# Minibinder variants against a SiaC family protein

The target is a SiaC family regulatory phosphoprotein domain-containing protein from Cytophagales.

Target sequence: MISAINYKLNPAIYSIVAEDIIEPTSTTPFVKYDKRANCLTIKGTSTRKNMSLFYSQVLGDFKYGLRIKGSGELNLQLSKFGTSTLKVLFDLFRFIGKEQELGTQVRINWNVLGAEPEMIETVRDFAELFNLKLKIR

Starting binder, the first template: QKLSDSNRKALIEELDKAKAEFFEKYKDFPTNDPASQKTLFKDADKMLEEATEKYAKESLPSGKPSPLEIDFARKYKRFLNFIIQGDIEENN

Co-folded model of the target and the binder:
């Protein structure tokens, strides 16, 4: 309880603990969250069942960062994902679409390296459904 | 850009209601045989079509969905189909 004010008065302490990294497995992606920049990177394969639990903490942190900082960046390079991840992405993109409409500066970069055409089509459909600003590279 | 932002929001709200109703209706439905799976996809498609028609009757001067609403609903249906397929795979 006592330290919350001290962290606000010393930004260098916040910068020291500003990143979370999750190493990839054959069915779960690399995840890097830079709290200072509110920049979330998700890369690789996301095919495990029940992925909502896997993403819950890091997406919660990213969404909170959007509220606090008014900005954020989402970098996606998913070569494969299953329907559990599709459910997560649908909810996330709906949330971001609402944020972009309200003026929150959310940049979404999707790198298509290794992605199948059906995945690319699906992401384009999400962008249309939610009026989402999304850059495909 | 196809639908106005207000029309898009109203249509997606109606489609979301239909999706919720679909999953409630089929929450205990068996999915281990092809006929049952075909029923899920068929009924999901029918429920989204009905939601699109309801939106049009309530919100459009013509009372009928245009190619814009039909195309939007088709994209929403593609999302729902992926979810149904994933639920089938998870349960079998």

All structures and binding effects here are inferred by computation, not measured.

## The binder's N-terminal loop

The K2H candidate is neither favored nor disfavored by the calculation, so the template stays. Binder Lys2 has no steady target contact, while histidine makes a hydrogen bond to target Glu128 that brings no evident benefit.

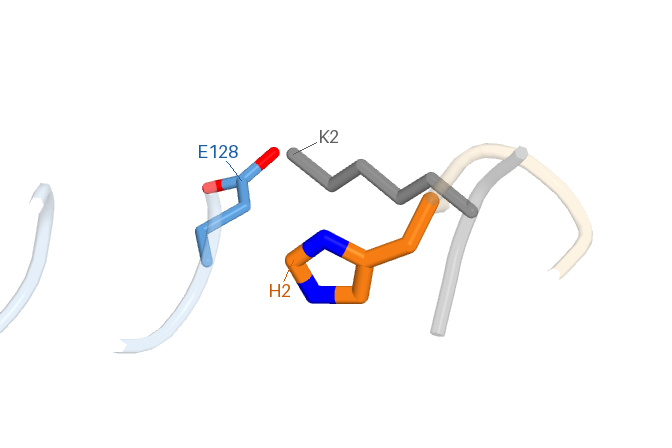
K2H, with the old side chain in gray, the new one in orange and target Glu128 in blue. Throughout, dashed lines are the polar contacts of just the one model drawn; only those that persist from model to model count as bonds in the text.

K2F comes out level with the template and is set aside. Phenylalanine rests against target Glu128. Since neither a polar nor an aromatic contact helps, this loop position probably contributes little.

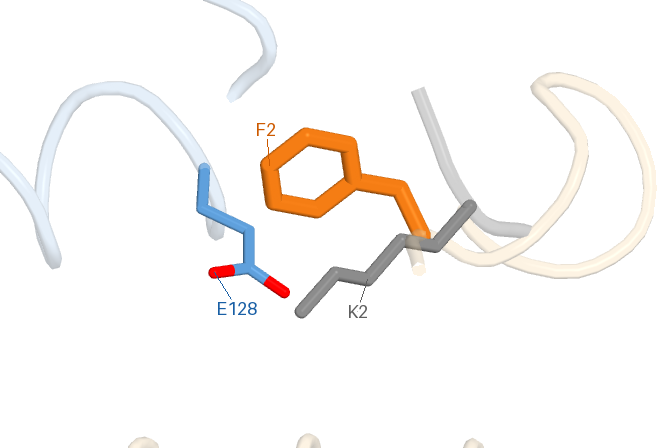
K2F beside target Glu128.

## Helix 3 at target Glu121 and Asp125

The calculation favors R78K, which becomes the template. Binder Arg78 forms salt bridges with target Glu121 and Asp125, and in this model lysine keeps only the latter. Elsewhere, binder Lys75 gains packing against target Leu129, and binder Gln85 against target Thr83. The smaller cation may let the helix settle better while still complementing the acidic patch.

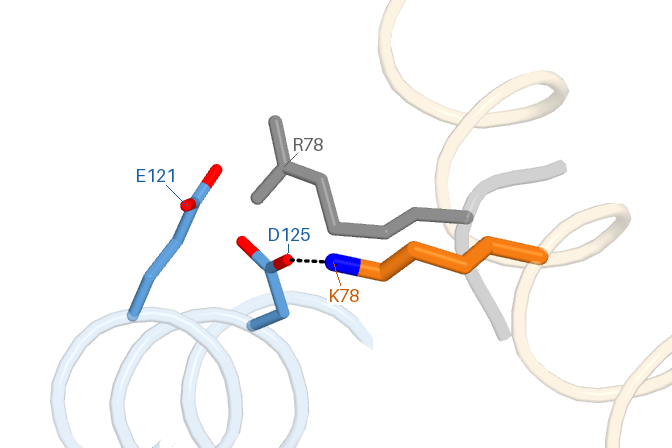
R78K with target Glu121 and Asp125.

## Helix 1 at target Glu101 and Asn131

R8K is disfavored and is not kept. Binder Arg8 makes a salt bridge with target Glu101, hydrogen-bonds to the backbone of target Leu129 and lies against target Asn131. Lysine instead hydrogen-bonds to the target's Glu128 backbone and to Asn131, giving up the bridge. Charge alone seems insufficient, perhaps because arginine's broad guanidinium group can span partners that a lone amine cannot.

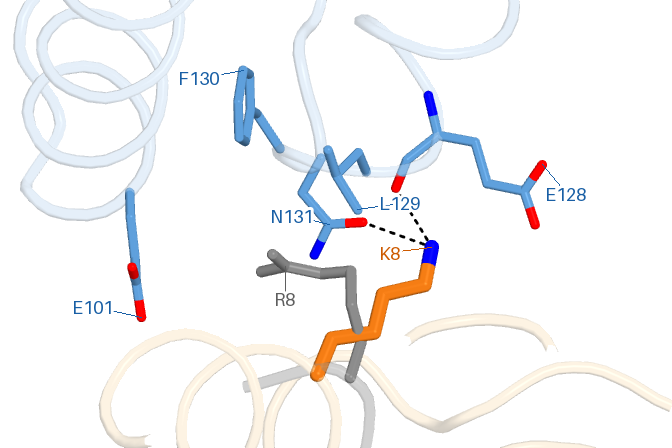
R8K with target Glu101, Glu128, Leu129, Phe130 and Asn131.

Together, R8P and E13L are strongly disfavored. Proline loses the contacts of binder Arg8 and may distort helix 1, and the hydrogen bond from binder Asp5 to target Asn131 also disappears. Binder Glu13 has no steady partner in this template, and leucine there only grazes target Arg94. Losing arginine is a plausible cause, though the two effects cannot be separated.

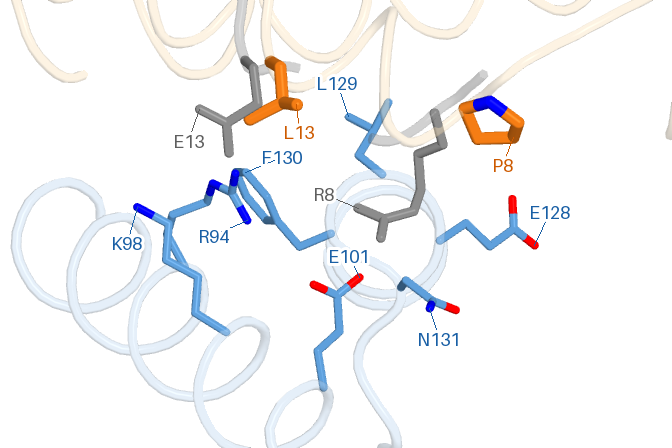
R8P and E13L with target residues including Arg94, Glu101, Leu129 and Asn131.

## Helix 3 at target Lys87

The calculation strongly disfavors the candidate carrying I83K and G86H. Binder Ile83 packs against target Lys87 and Phe90, whereas lysine scarcely reaches Lys87 and shares its charge. Binder Gly86 only brushes target Thr83, while histidine contacts target Thr83, Ser84 and Lys87. Other losses include binder Tyr76 against target Phe90 and the salt bridge from binder Asp87 to target Lys87. Lost hydrophobic packing, added bulk or both could be responsible.

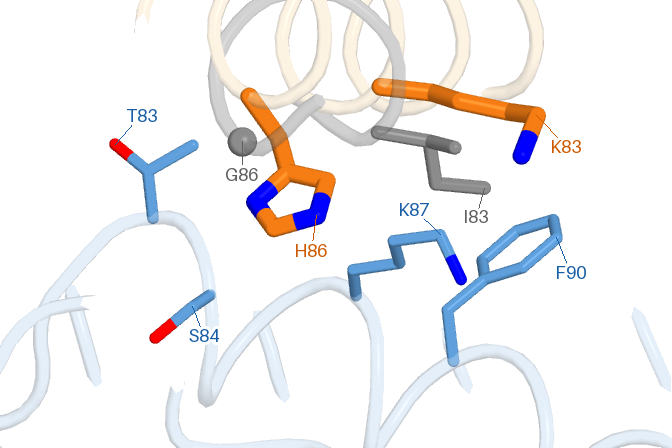
I83K and G86H with target Thr83, Ser84, Lys87 and Phe90.

## Helix 1 at target Phe130

I12L is favored and joins R78K in the template. Isoleucine and leucine both sit against target Arg94 and Phe130, so the partners alone do not explain the gain. Leucine generally suits helices better, and an unfavorable approach of binder Asp5 to target Glu101 disappears, although some helix 3 contacts go too.

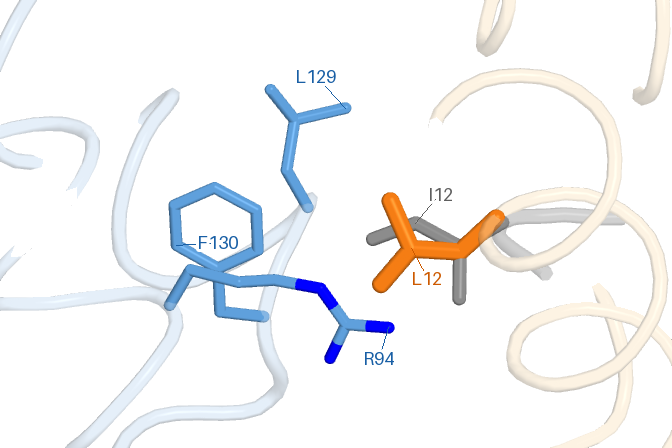
I12L with target Arg94, Leu129 and Phe130.

## The loop around binder Pro30

The calculation is indifferent to P30A, and proline stays. Neither residue makes a steady target contact from this loop, which fits the lack of effect.

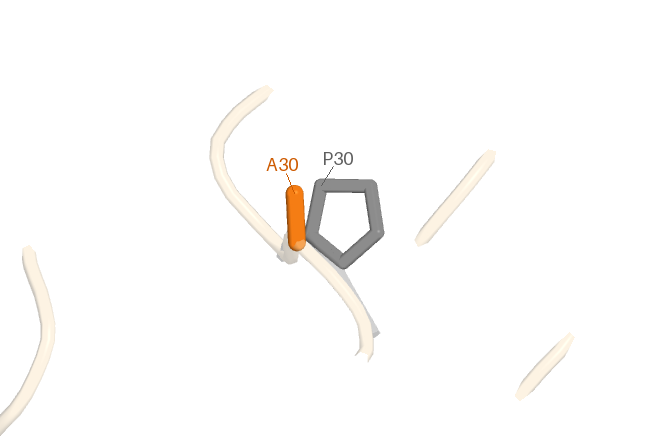
P30A, with no target residue near enough to draw.

## Helices 1 and 3 around target Leu129 and Phe90

Pairing R8M with E89L gives a strongly disfavored candidate. Methionine only skims target Glu128, Leu129 and Asn131, without the salt bridge or backbone hydrogen bond of binder Arg8. At binder position 89, glutamate and leucine alike make marginal contact with target Lys49 and Thr83. This suggests that arginine's polar head matters, though a cost from E89L cannot be excluded.

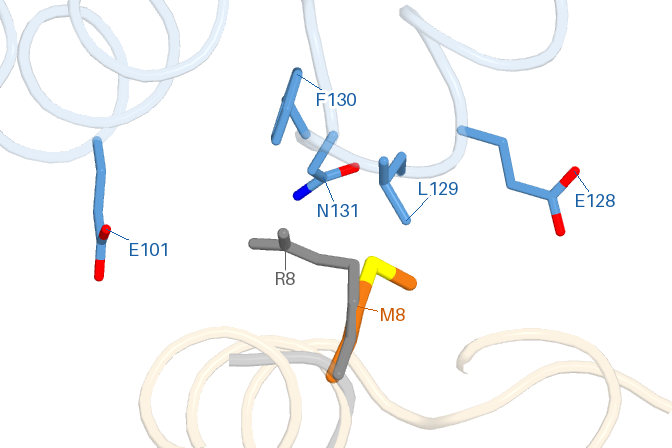
R8M with target Glu101, Glu128, Leu129, Phe130 and Asn131.

F72M with F79D is heavily disfavored by the calculation. Binder Phe79 nestles among target Leu86, Phe90, Thr122, Asp125, Phe126 and Leu129. Aspartate retains packing only with Phe90 and brings a negative charge close to Asp125. Meanwhile, methionine loosens the contact that binder Phe72 makes with target Leu129. Placing an acid in a largely hydrophobic patch is probably costly, but neither replacement is tested alone.

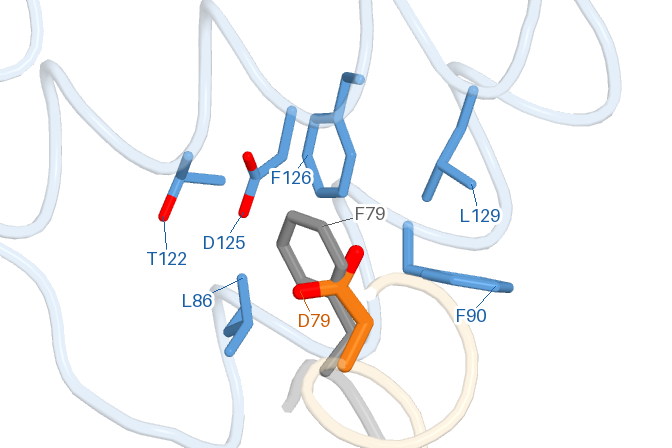
F79D with target Leu86, Phe90, Thr122, Asp125, Phe126 and Leu129.

I83P is disfavored by a wide margin. The packing of binder Ile83 against target Lys87 and Phe90 gives way to a glancing contact with target Thr83. The binder shifts, and its Arg8 and Glu13 lose their salt bridges to target Glu101 and Arg94, respectively. Proline likely disturbs helix 3 as well as removing a hydrophobic anchor.

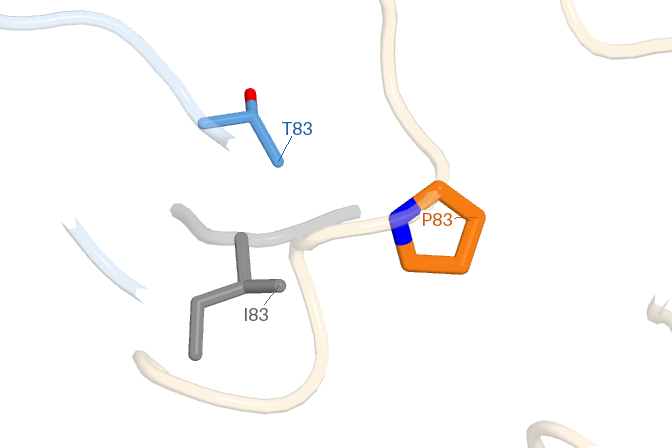
I83P near target Thr83, with the old binder laid onto the new pose.

## The polar edge of helix 1

K9R leaves the calculation without a preference, so lysine remains. Both side chains lie against target Glu101, and arginine finds no additional partner.

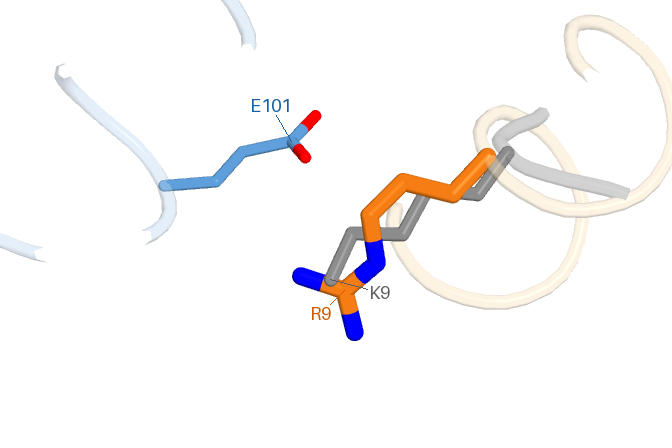
K9R beside target Glu101.

D5Q is rated much like the template and is not carried forward. Glutamine preserves the hydrogen bond from binder Asp5 to target Asn131 and adds packing there, with no predicted advantage.

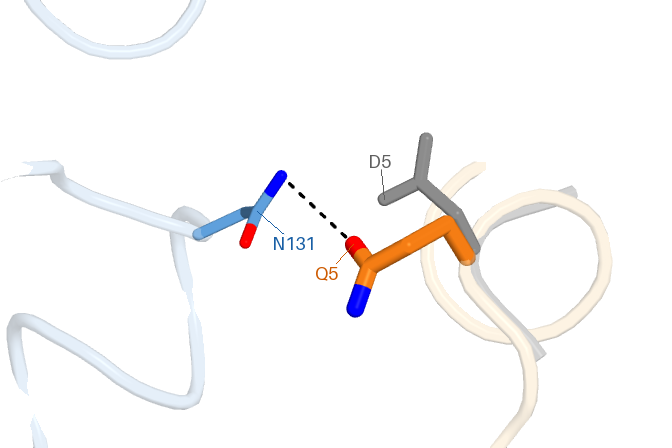
D5Q beside target Asn131.

## Helix 3 at target Thr83

The combination of F82Q and G86A is favored by the calculation, and both enter the template. Glutamine maintains the packing of binder Phe82 against target Thr83 and Leu86, while alanine firms up glycine's faint contact with Thr83. Binder Glu89 also gains packing against target Lys49, and binder Glu90 a salt bridge with target Lys87. Alanine may steady the helix and glutamine may suit a partly polar rim, but the credit belongs to the pair.

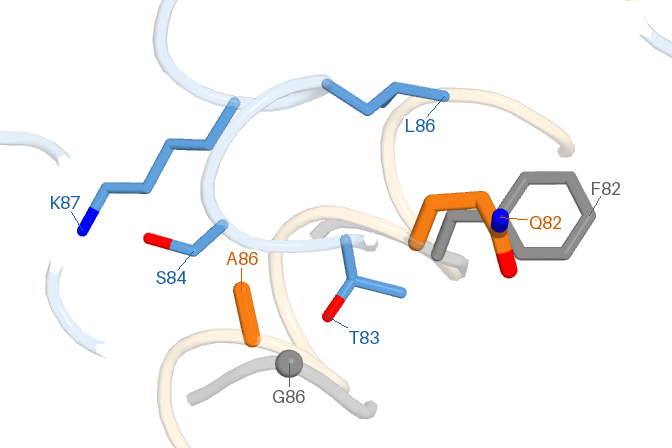
F82Q and G86A with target Thr83, Ser84, Leu86 and Lys87.

## Helix 1 along target Arg94

D5T with K19H is neither favored nor disfavored, leaving the template as it is. Threonine loses the hydrogen bond from binder Asp5 to target Asn131. Histidine trades the packing of binder Lys19 against target Phe90 for light contact with target Phe90 and Arg94. New interactions, including a hydrogen bond from binder Tyr76 to target Arg94, may offset these and other losses along helix 1.

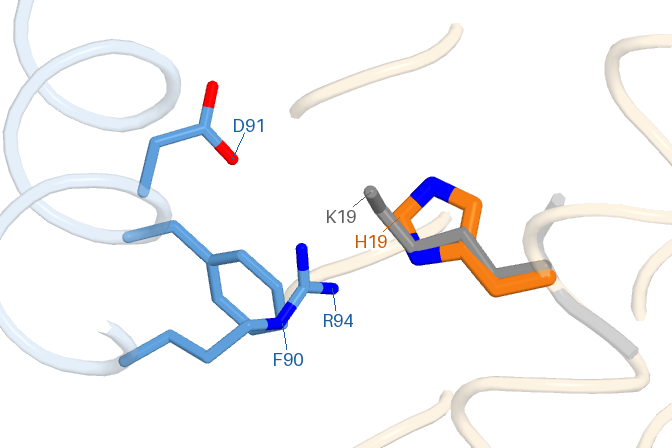
K19H with target Phe90, Asp91 and Arg94.

E13D makes no appreciable difference to the calculation, and glutamate is retained. Either acid forms a salt bridge with target Arg94, so the shorter reach appears sufficient.

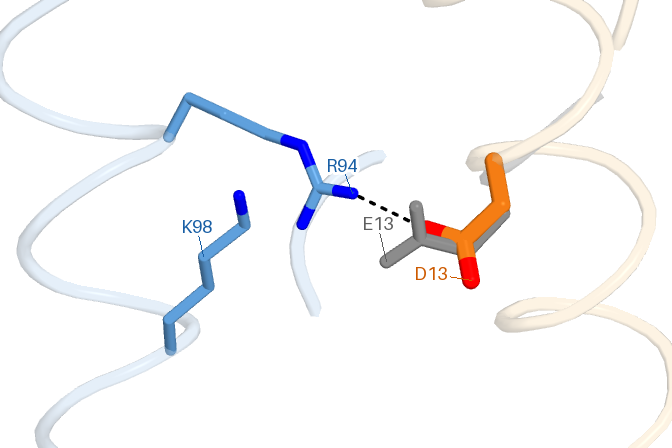
E13D with target Arg94 and Lys98.

## The whole interface

The best design carries I12L, R78K, F82Q and G86A. The calculation strongly favors it over the starting binder and predicts its interface with confidence.

Best design: QKLSDSNRKALLEELDKAKAEFFEKYKDFPTNDPASQKTLFKDADKMLEEATEKYAKESLPSGKPSPLEIDFARKYKKFLNQIIQADIEENN

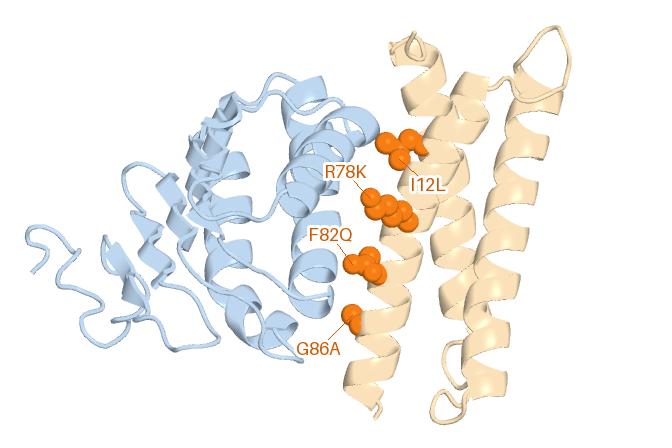
The final complex, with the target in pale blue, the binder in pale orange and side chains that differ from the start as orange spheres.

The predictions favor a hydrophobic center, with binder Phe72, Tyr76, Phe79 and Ile83 covering the surface around target Leu86, Phe90, Phe126 and Leu129. On helix 1, they prefer leucine to isoleucine at position 12, against target Phe130, and arginine at position 8, reaching target Glu101 and the Leu129 backbone.

Around that center, the favored design pairs opposite charges. Binder Lys75 and Lys78 face the target's Glu121, Asp125 and Glu128, while binder acids at 13, 16, 87 and 90 meet target Arg94 and Lys87. Near target Thr83, binder Gln82 and Ala86 are favored together. Binder positions 2, 5, 9, 19 and 30 appear tolerant of the replacements tried.

The predictions argue against giving up binder Arg8, even for lysine, putting proline into the contacting helices, or placing charged side chains at binder positions 79 and 83.